A tyrosine on a helix, flanked by isoleucine and valine, marks the binding site on this target, NADH dehydrogenase [ubiquinone] 1 alpha subcomplex subunit 2 from Ecdysozoa. Beside the helix lie strands that mix hydrophobic and charged side chains.

Target sequence: MATVKFGKHLKELRILLCQTSKSSQGVRDFIEQQYVPLKKNNPRFPVLIRECSSIEPKLYARYEYGVERCMPLSNLKSEEILGRVQELASQK

Starting nanobody: ELQLVESGGGLVQAGGSLTVSCAASGRTSSIYLMAWSRQAPGKERELVAGILAGRLKFYADTVKGRFTISRDNAKNTLYLQMNSLKPEDTAMYYCAAEVELSPDSFRGYEYWGQGTQVTVSG

Computed backbone of the complex, before any changes:
């Protein structure tokens, strides 16, 4: 399992997904496979998950000074989603 | 306001089984995530299993295949069925729930129960 270490600039991650859609399947797989290791390596870091009907999945990152970034997650596999989380976690 | 009350802990022999329960009461309609965490003496609290919207389940690698999480949405009760228990599973088991405070911000507020002790001898 890949190790993700969040820097001090990242304040929270938010993950949006659909409960049933094919385009969110990778996000559901990511939660099943990677959420626990992610929280174990970052125990006090907020990783918020929201299920919404009929939405395309997205990853939001909030940083210091109110800066926010958003990445689409549609049709990505679990490992690709982990890569997006690692990319946002390494932002300077 | 949401309240969480755990029950069902106890002493069990290694290899045995035990089910712990968590009853949720109050503002239960805004719960997105319910989970079990555990804390052994001198260790950090660790996430054991969770259930999202009553469907999607996830488990720590150390308990996969042995523990089963489930939720009765009508009773607002979370269960953790623990089979093949090991001395390493000895811990205070806490129920947690994440609720939505605002649809626009996705900010969660975490509620915790007081815990139920599980002790595995042998």
């Amino acid at each position: 399992m890949a190790t993700v270490k969040f820097g001090k600039h990242l304040k929270e991650l938010r993950i949006l997904l659909c409960q049933t859609s094919k385009s969110s399947q990778g996000v559901r797989d990511f939660i099943e496979q990677q959420y626990v290791p992610l929280k174990k390596n970052n125990p006090r870091f907020p990783v918020l998950i929201r299920e919404c009907s009929s939405i395309e999945p997205k990853l939001y990152a909030r940083y210091e000074y109110g800066v926010e970034r958003c990445m689409p997650l549609s049709n990505l596999k679990s490992e690709e989603i982990l890569g997006r989380v690692q990319e946002l976690a390494s932002q300077k | 306001e949401l309240q969480l009350v755990e029950s069902g802990g106890g002493l069990v022999q290694a290899g045995g089984s035990l089910t712990v329960s968590c009853a949720a009461s109050g503002r239960t309609s805004s719960i997105y995530l319910m989970a079990w965490s555990r804390q052994a003496p001198g260790k950090e609290r660790e996430l054991v299993a969770g259930i999202l919207a009553g469907r999607l389940k996830f488990y720590a690698d150390t308990v996969k295949g042995r523990f089963t999480i489930s939720r009765d949405n009508a009773k607002n009760t979370l269960y953790l069925q623990m089979n093949s228990l090991k001395p390493e599973d000895t811990a205070m088991y806490y129920c947690a729930a994440e609720v939505e405070l605002s649809p626009d911000s996705f900010r969660g507020y975490e509620y915790w129960g007081q815990g139920t002790q599980v002790t595995v001898s042998g």

Nothing here is measured: the structures are predictions, and every binding outcome is inferred from them. Residues are numbered sequentially along each chain, without an antibody numbering scheme.

At the start, the binder's framework Leu47 and CDR2 residues Leu56 and Phe58 rest against the target helix. Its Leu52 (CDR2) and Phe106 (CDR3) lie on the strands, while its Glu100 and Arg107 form salt bridges with target Arg50 and Glu12, respectively. Each round makes one change to the current lead, the best nanobody so far, and is judged against it.

## Round 1

What happens on changing phenylalanine 58 to aspartate in CDR2?

Result: The variant is predicted to bind far worse. The ring lies against target Ile31, Glu32, Tyr35 and Val36, whereas the aspartate version has no reliable pose. A short, negative side chain probably suits neither the hydrophobic patch nor the nearby glutamate.

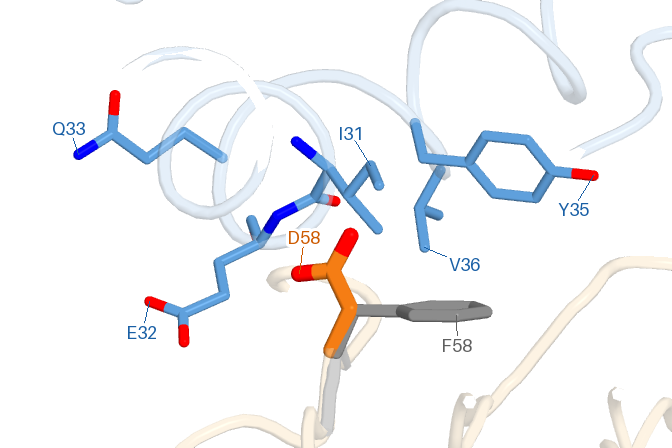
Phenylalanine 58 (gray) to aspartate (orange), overlaid on the earlier pose, with target Ile31, Glu32, Tyr35 and Val36 in blue. Dashes in these pictures mark polar contacts in a single prediction; only those that persist from model to model count as bonds in the text.

## Round 2

How does the opposite charge fare, with phenylalanine 58 to lysine?

Result: This is expected to hurt greatly. The binder can no longer be placed with confidence. Lysine could in principle pair with target Glu32, but that apparently cannot replace a ring lying against the helix.

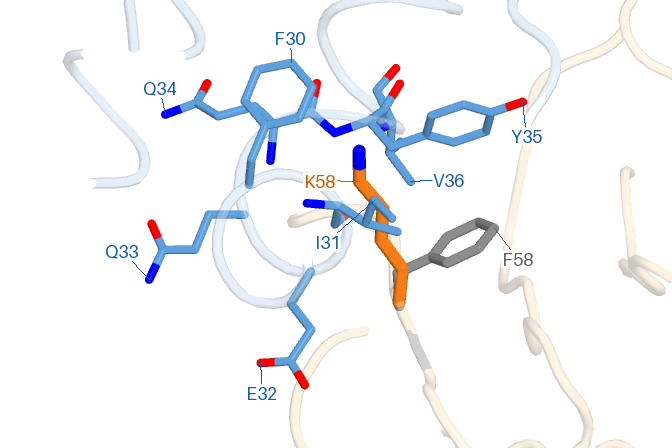
Phenylalanine 58 to lysine, overlaid on the earlier pose beside target Ile31, Glu32, Tyr35 and Val36.

## Round 3

In CDR3, what is the effect of changing phenylalanine 106 to aspartate?

Result: Predicted binding is worse. Phenylalanine contacts target Arg14, Leu16 and Arg50, and without it the pose is uncertain. Although the arginines might attract an acid, covering the leucine and the arginines' hydrocarbon stems seems to matter more.

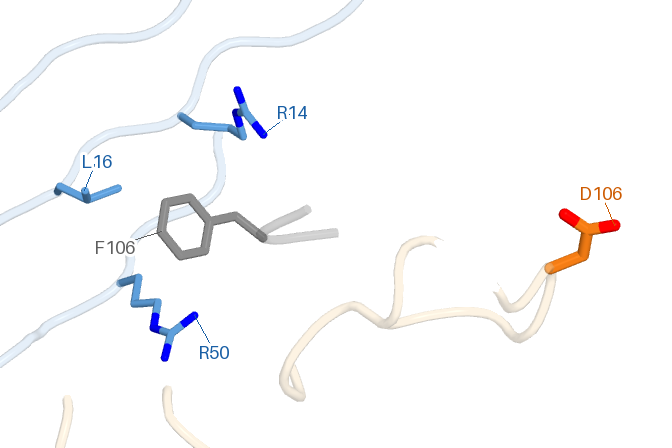
Phenylalanine 106 to aspartate, overlaid on the earlier pose with target Arg14, Leu16 and Arg50.

## Round 4

What follows from changing glycine 108 to leucine, also in CDR3?

Result: The change is expected to hurt. Glycine only grazes target Leu48, and the leucine variant finds no convincing placement. The loop may need glycine's small size or backbone freedom here.

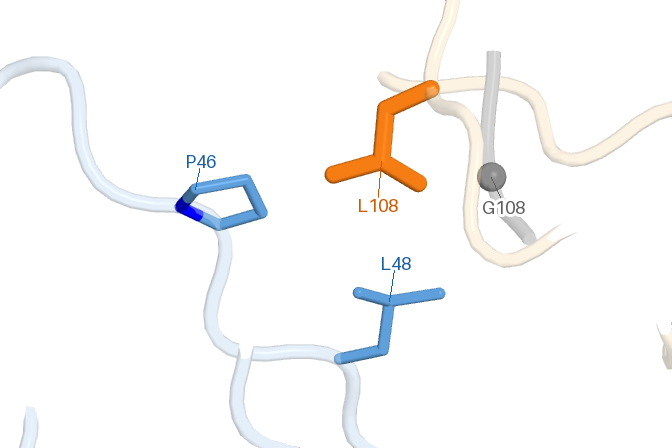
Glycine 108 to leucine, near target Pro46 and Leu48.

## Round 5

How does the binder respond to changing tyrosine 59 to leucine in CDR2?

Result: It is predicted to bind worse. The tyrosine merely brushes target Val36, yet with leucine the complex becomes uncertain. So slight a contact does not explain the loss.

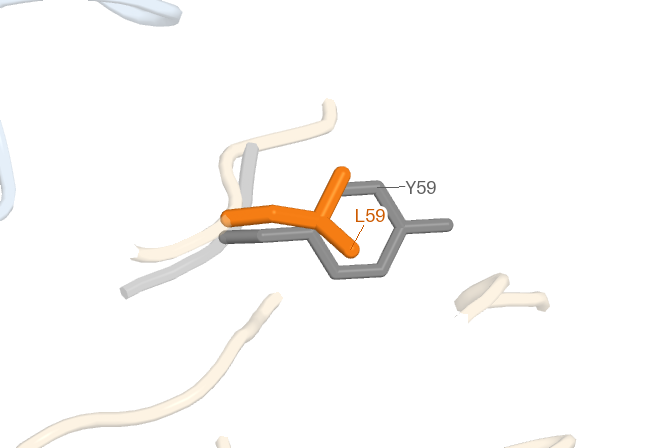
Tyrosine 59 to leucine, with no target residue close enough to draw.

## Round 6

What does changing leucine 56 to isoleucine, its isomer, do in CDR2?

Result: The swap is expected to hurt. Leucine fits against target Arg28, Ile31 and Glu32, while isoleucine yields no dependable pose. Both are hydrophobic, so shape is the likely issue: isoleucine branches closer to the backbone.

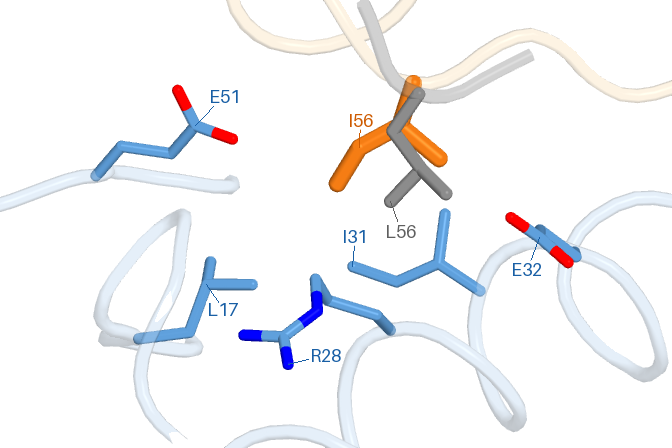
Leucine 56 to isoleucine, among target Leu17, Arg28, Ile31, Glu32 and Glu51.

## Round 7

And next door, what about lysine 57 to asparagine?

Result: Far worse binding is predicted. Lysine makes only glancing contact with target Glu32, but the variant has no trustworthy placement. Lost charge attraction or an altered loop could contribute, though the contacts alone cannot account for so large an effect.

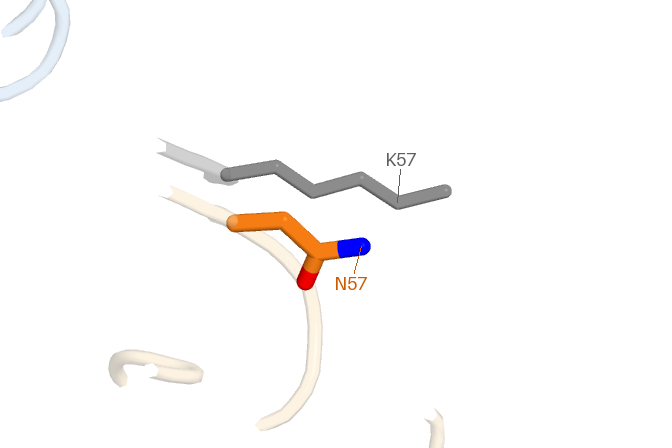
Lysine 57 to asparagine, with no target residue in drawing range.

## Round 8

Where does changing phenylalanine 58 to leucine leave the design?

Result: It is predicted to bind worse. The ring's fit against the target helix around Tyr35 gives way to an uncertain pose. The penalty is smaller than with aspartate or lysine, suggesting that both hydrophobic character and the ring's broad face matter.

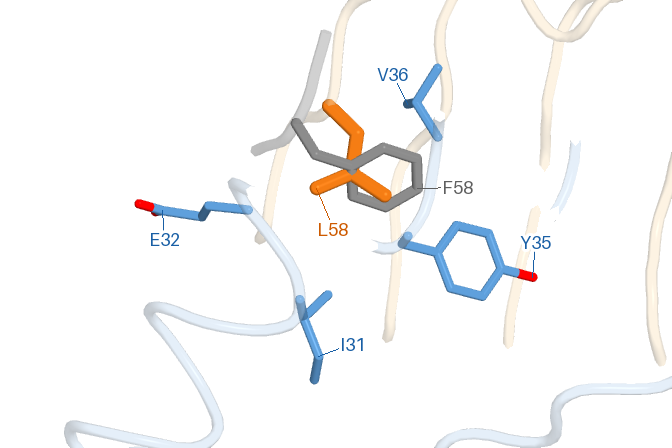
Phenylalanine 58 to leucine, facing target Ile31, Glu32, Tyr35 and Val36.

## Round 9

What comes of changing serine 102 to arginine in CDR3?

Result: This change is expected to hurt. Serine has no consistent partner on the target, and the arginine variant cannot be positioned reliably. The contacts offer no explanation, although added positive charge may be unwelcome near the target's arginine-bearing strands.

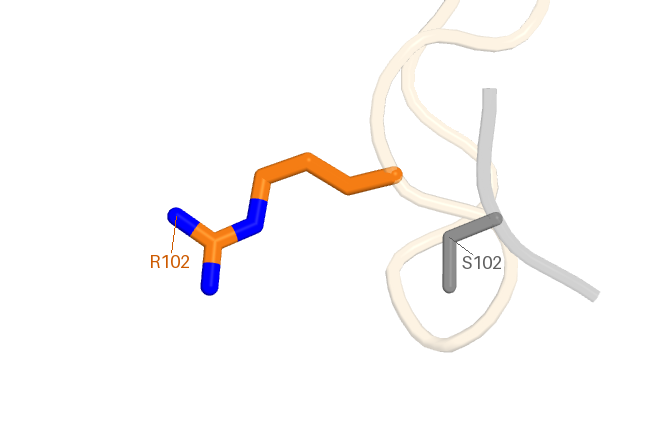
Serine 102 to arginine, with no target residue near enough to show.

## Round 10

How does changing tyrosine 59 to glycine affect the binder?

Result: Predicted binding is about the same, and the change is not kept. Glycine skims target Glu32 as well as Val36. Elsewhere, binder Tyr32 gains a hydrogen bond to the backbone of target Ile49, and binder Leu33 and Leu52 reach target Tyr35. In exchange, binder Leu56, Phe58 and Phe106 lose contact with target Glu32, Ile31 and Leu16, respectively. These shifts may cancel out. The ring at 59 seems dispensable, so leucine's earlier penalty probably reflects something about leucine itself.

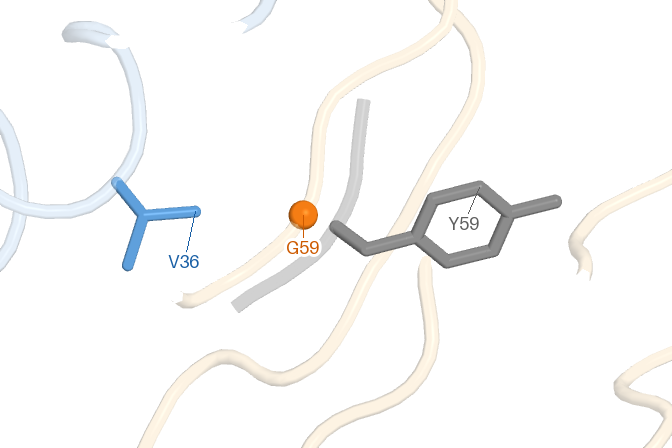
Tyrosine 59 to glycine, beside target Val36.

## Round 11

In CDR3, what happens with leucine 101 to serine?

Result: The variant is predicted to bind better and becomes the current lead. Neither residue holds a lasting contact with the target, so the benefit appears indirect. A small polar residue may suit the loop's shape or its exposure to water.

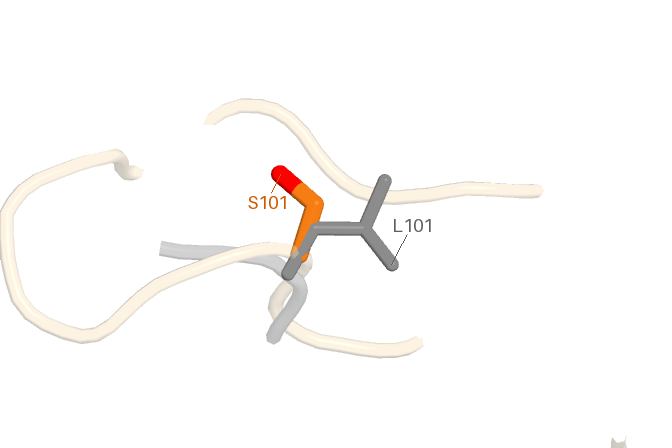
Leucine 101 to serine, with no target residue close enough to appear.

## Round 12

With binder Ser101 in place, what does changing leucine 56 to aspartate do?

Result: It is expected to hurt badly. Leucine's fit against target Arg28, Ile31 and Glu32 is replaced by no credible pose. Any attraction to the arginine is probably outweighed by lost hydrophobic contact and repulsion from the glutamate.

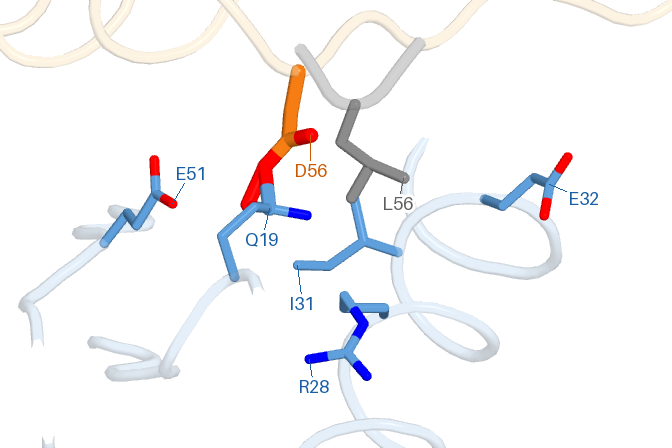
Leucine 56 to aspartate, among target Gln19, Arg28, Ile31, Glu32 and Glu51.

## Round 13

How does leucine 52 to asparagine fare in CDR2?

Result: The design is predicted to bind far worse. Leucine rests on target Ile49 and Glu51, while asparagine leaves the binder's position unresolved. The two are similar in size, which points to a need for nonpolar surface here.

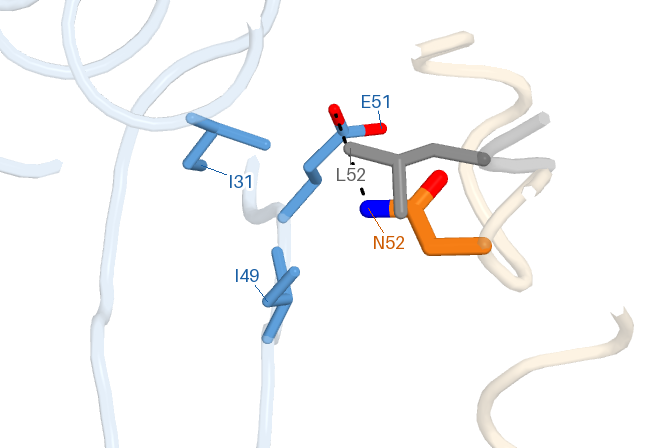
Leucine 52 to asparagine, near target Ile31, Ile49 and Glu51.

## Round 14

What is the effect of changing phenylalanine 106 to tryptophan?

Result: This is expected to help, and it is carried forward with Ser101. Just before the change, phenylalanine leans only on target Arg14. Tryptophan spreads across target Arg14, Ile15, Leu16, Leu48, Arg50 and Tyr60, with a backbone hydrogen bond to Arg50. The pose shifts, and binder Glu100 loses its salt bridge to that arginine. The larger ring's coverage of the strands probably more than repays the loss.

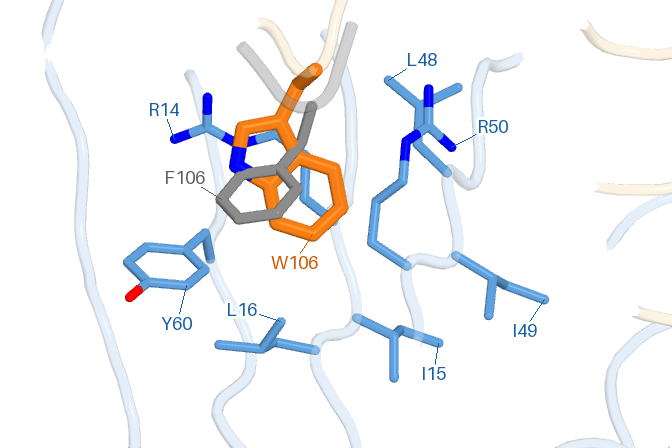
Phenylalanine 106 to tryptophan, with target Arg14, Ile15, Leu16, Leu48, Ile49, Arg50 and Tyr60.

## Round 15

What follows from changing glycine 54 to serine in CDR2?

Result: Predicted binding is essentially unchanged, so glycine stays. Serine keeps the backbone hydrogen bond to target Glu51, adds another hydrogen bond to it and touches target Gln19. Meanwhile, target Arg50 regains its salt bridge with binder Glu100, trades a backbone hydrogen bond with binder Trp106 for one with Ser105, and loses contact with binder Tyr32. The exchange appears to be even.

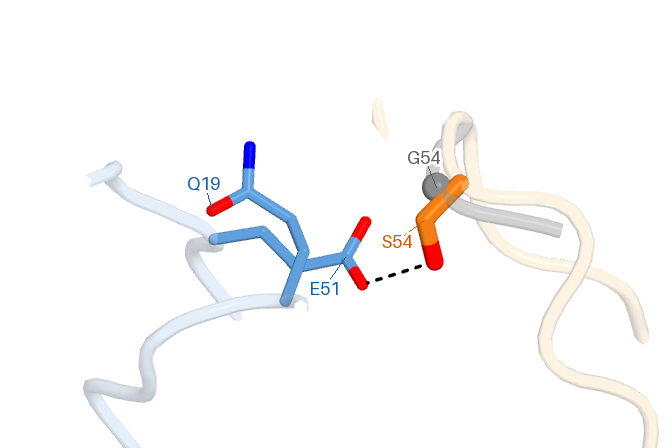
Glycine 54 to serine, beside target Gln19 and Glu51.

## Round 16

Now that the binder carries Ser101 and Trp106, how does phenylalanine 58 to leucine compare?

Result: Much worse binding is predicted. Leucine still meets target Ile31, Glu32 and Tyr35 but misses Val36, and binder Trp106 loses its backbone hydrogen bond to target Arg50. Leucine seems too small to span the helical patch.

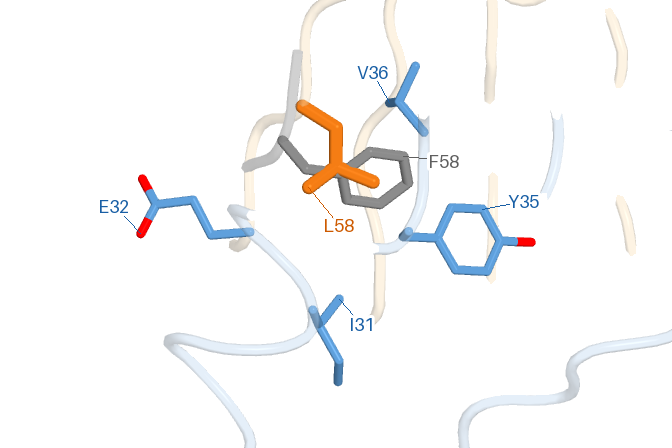
Phenylalanine 58 to leucine, alongside target Ile31, Glu32, Tyr35 and Val36.

## Round 17

What comes of changing arginine 55 to glycine in CDR2?

Result: The change is expected to help and joins the current lead. Neither residue engages the target steadily, but binder Ala53 gains a backbone hydrogen bond to target Glu51. Target Arg50 recovers its salt bridge with binder Glu100, while losing its contact with binder Tyr32 and its backbone hydrogen bond with binder Trp106. Glycine may let the CDR2 turn settle more comfortably against the strand.

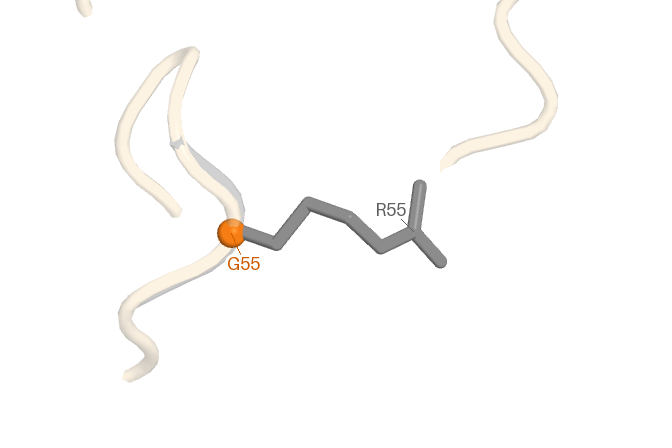
Arginine 55 to glycine, with no target residue within drawing distance.

## Round 18

With glycine now at binder position 55, what does changing glycine 54 to serine do?

Result: It is expected to make little difference and is not adopted. Serine again preserves the backbone hydrogen bond to target Glu51, adds a further bond to it and contacts target Gln19. These polar contacts may only replace ones otherwise made with water.

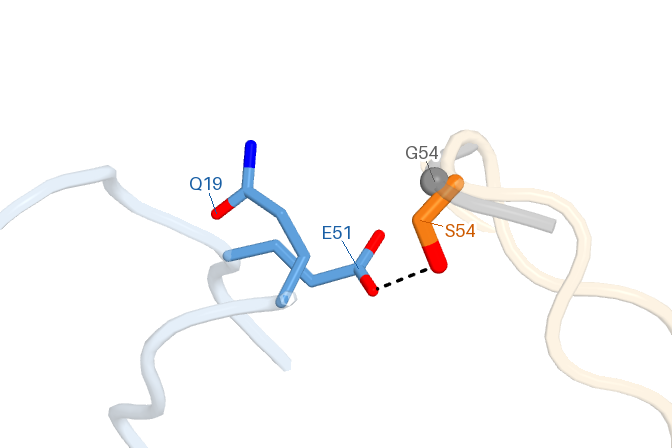
Glycine 54 to serine, shown with target Gln19 and Glu51.

## What this target wants from a binder

The best design combines leucine 101 to serine, phenylalanine 106 to tryptophan and arginine 55 to glycine. It is predicted to bind far better than the start, with moderate confidence in the modelled interface.

Final nanobody: ELQLVESGGGLVQAGGSLTVSCAASGRTSSIYLMAWSRQAPGKERELVAGILAGGLKFYADTVKGRFTISRDNAKNTLYLQMNSLKPEDTAMYYCAAEVESSPDSWRGYEYWGQGTQVTVSG

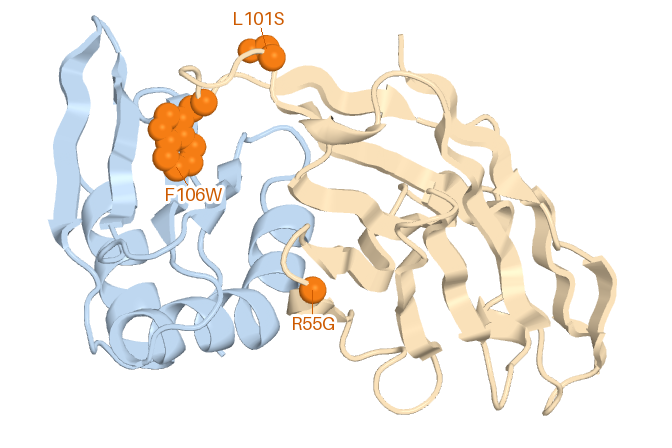
The whole final complex, with the target pale blue, the binder pale orange and side chains that differ from the start as orange spheres.

The predictions favor hydrophobic cover on both the helix and the strands. On the helix, that means binder Phe58 spanning target Ile31, Glu32, Tyr35 and Val36, with binder Leu56 beside it. Binder Leu47 also lies there, though it is never varied. On the strands, they favor binder Leu52 against target Ile49, and a large aromatic residue, Trp106, over target Leu16, Leu48 and the neighboring arginines.

Polar contacts complete the modelled interface. Binder Ala53 and Gly54 make backbone hydrogen bonds to target Glu51, while binder Glu100 and Ser105 hold target Arg50. Small residues at binder positions 55 and 101 are favored despite making no steady contact themselves.

In the binder, the predictions argue against charge or a smaller hydrophobic residue at 58, aspartate at 56 or 106, isoleucine at 56 and asparagine at 52. At the margins, they favor keeping Lys57, avoiding leucine at 59 and 108, and avoiding arginine at 102, so a residue with little target contact is not necessarily free to change.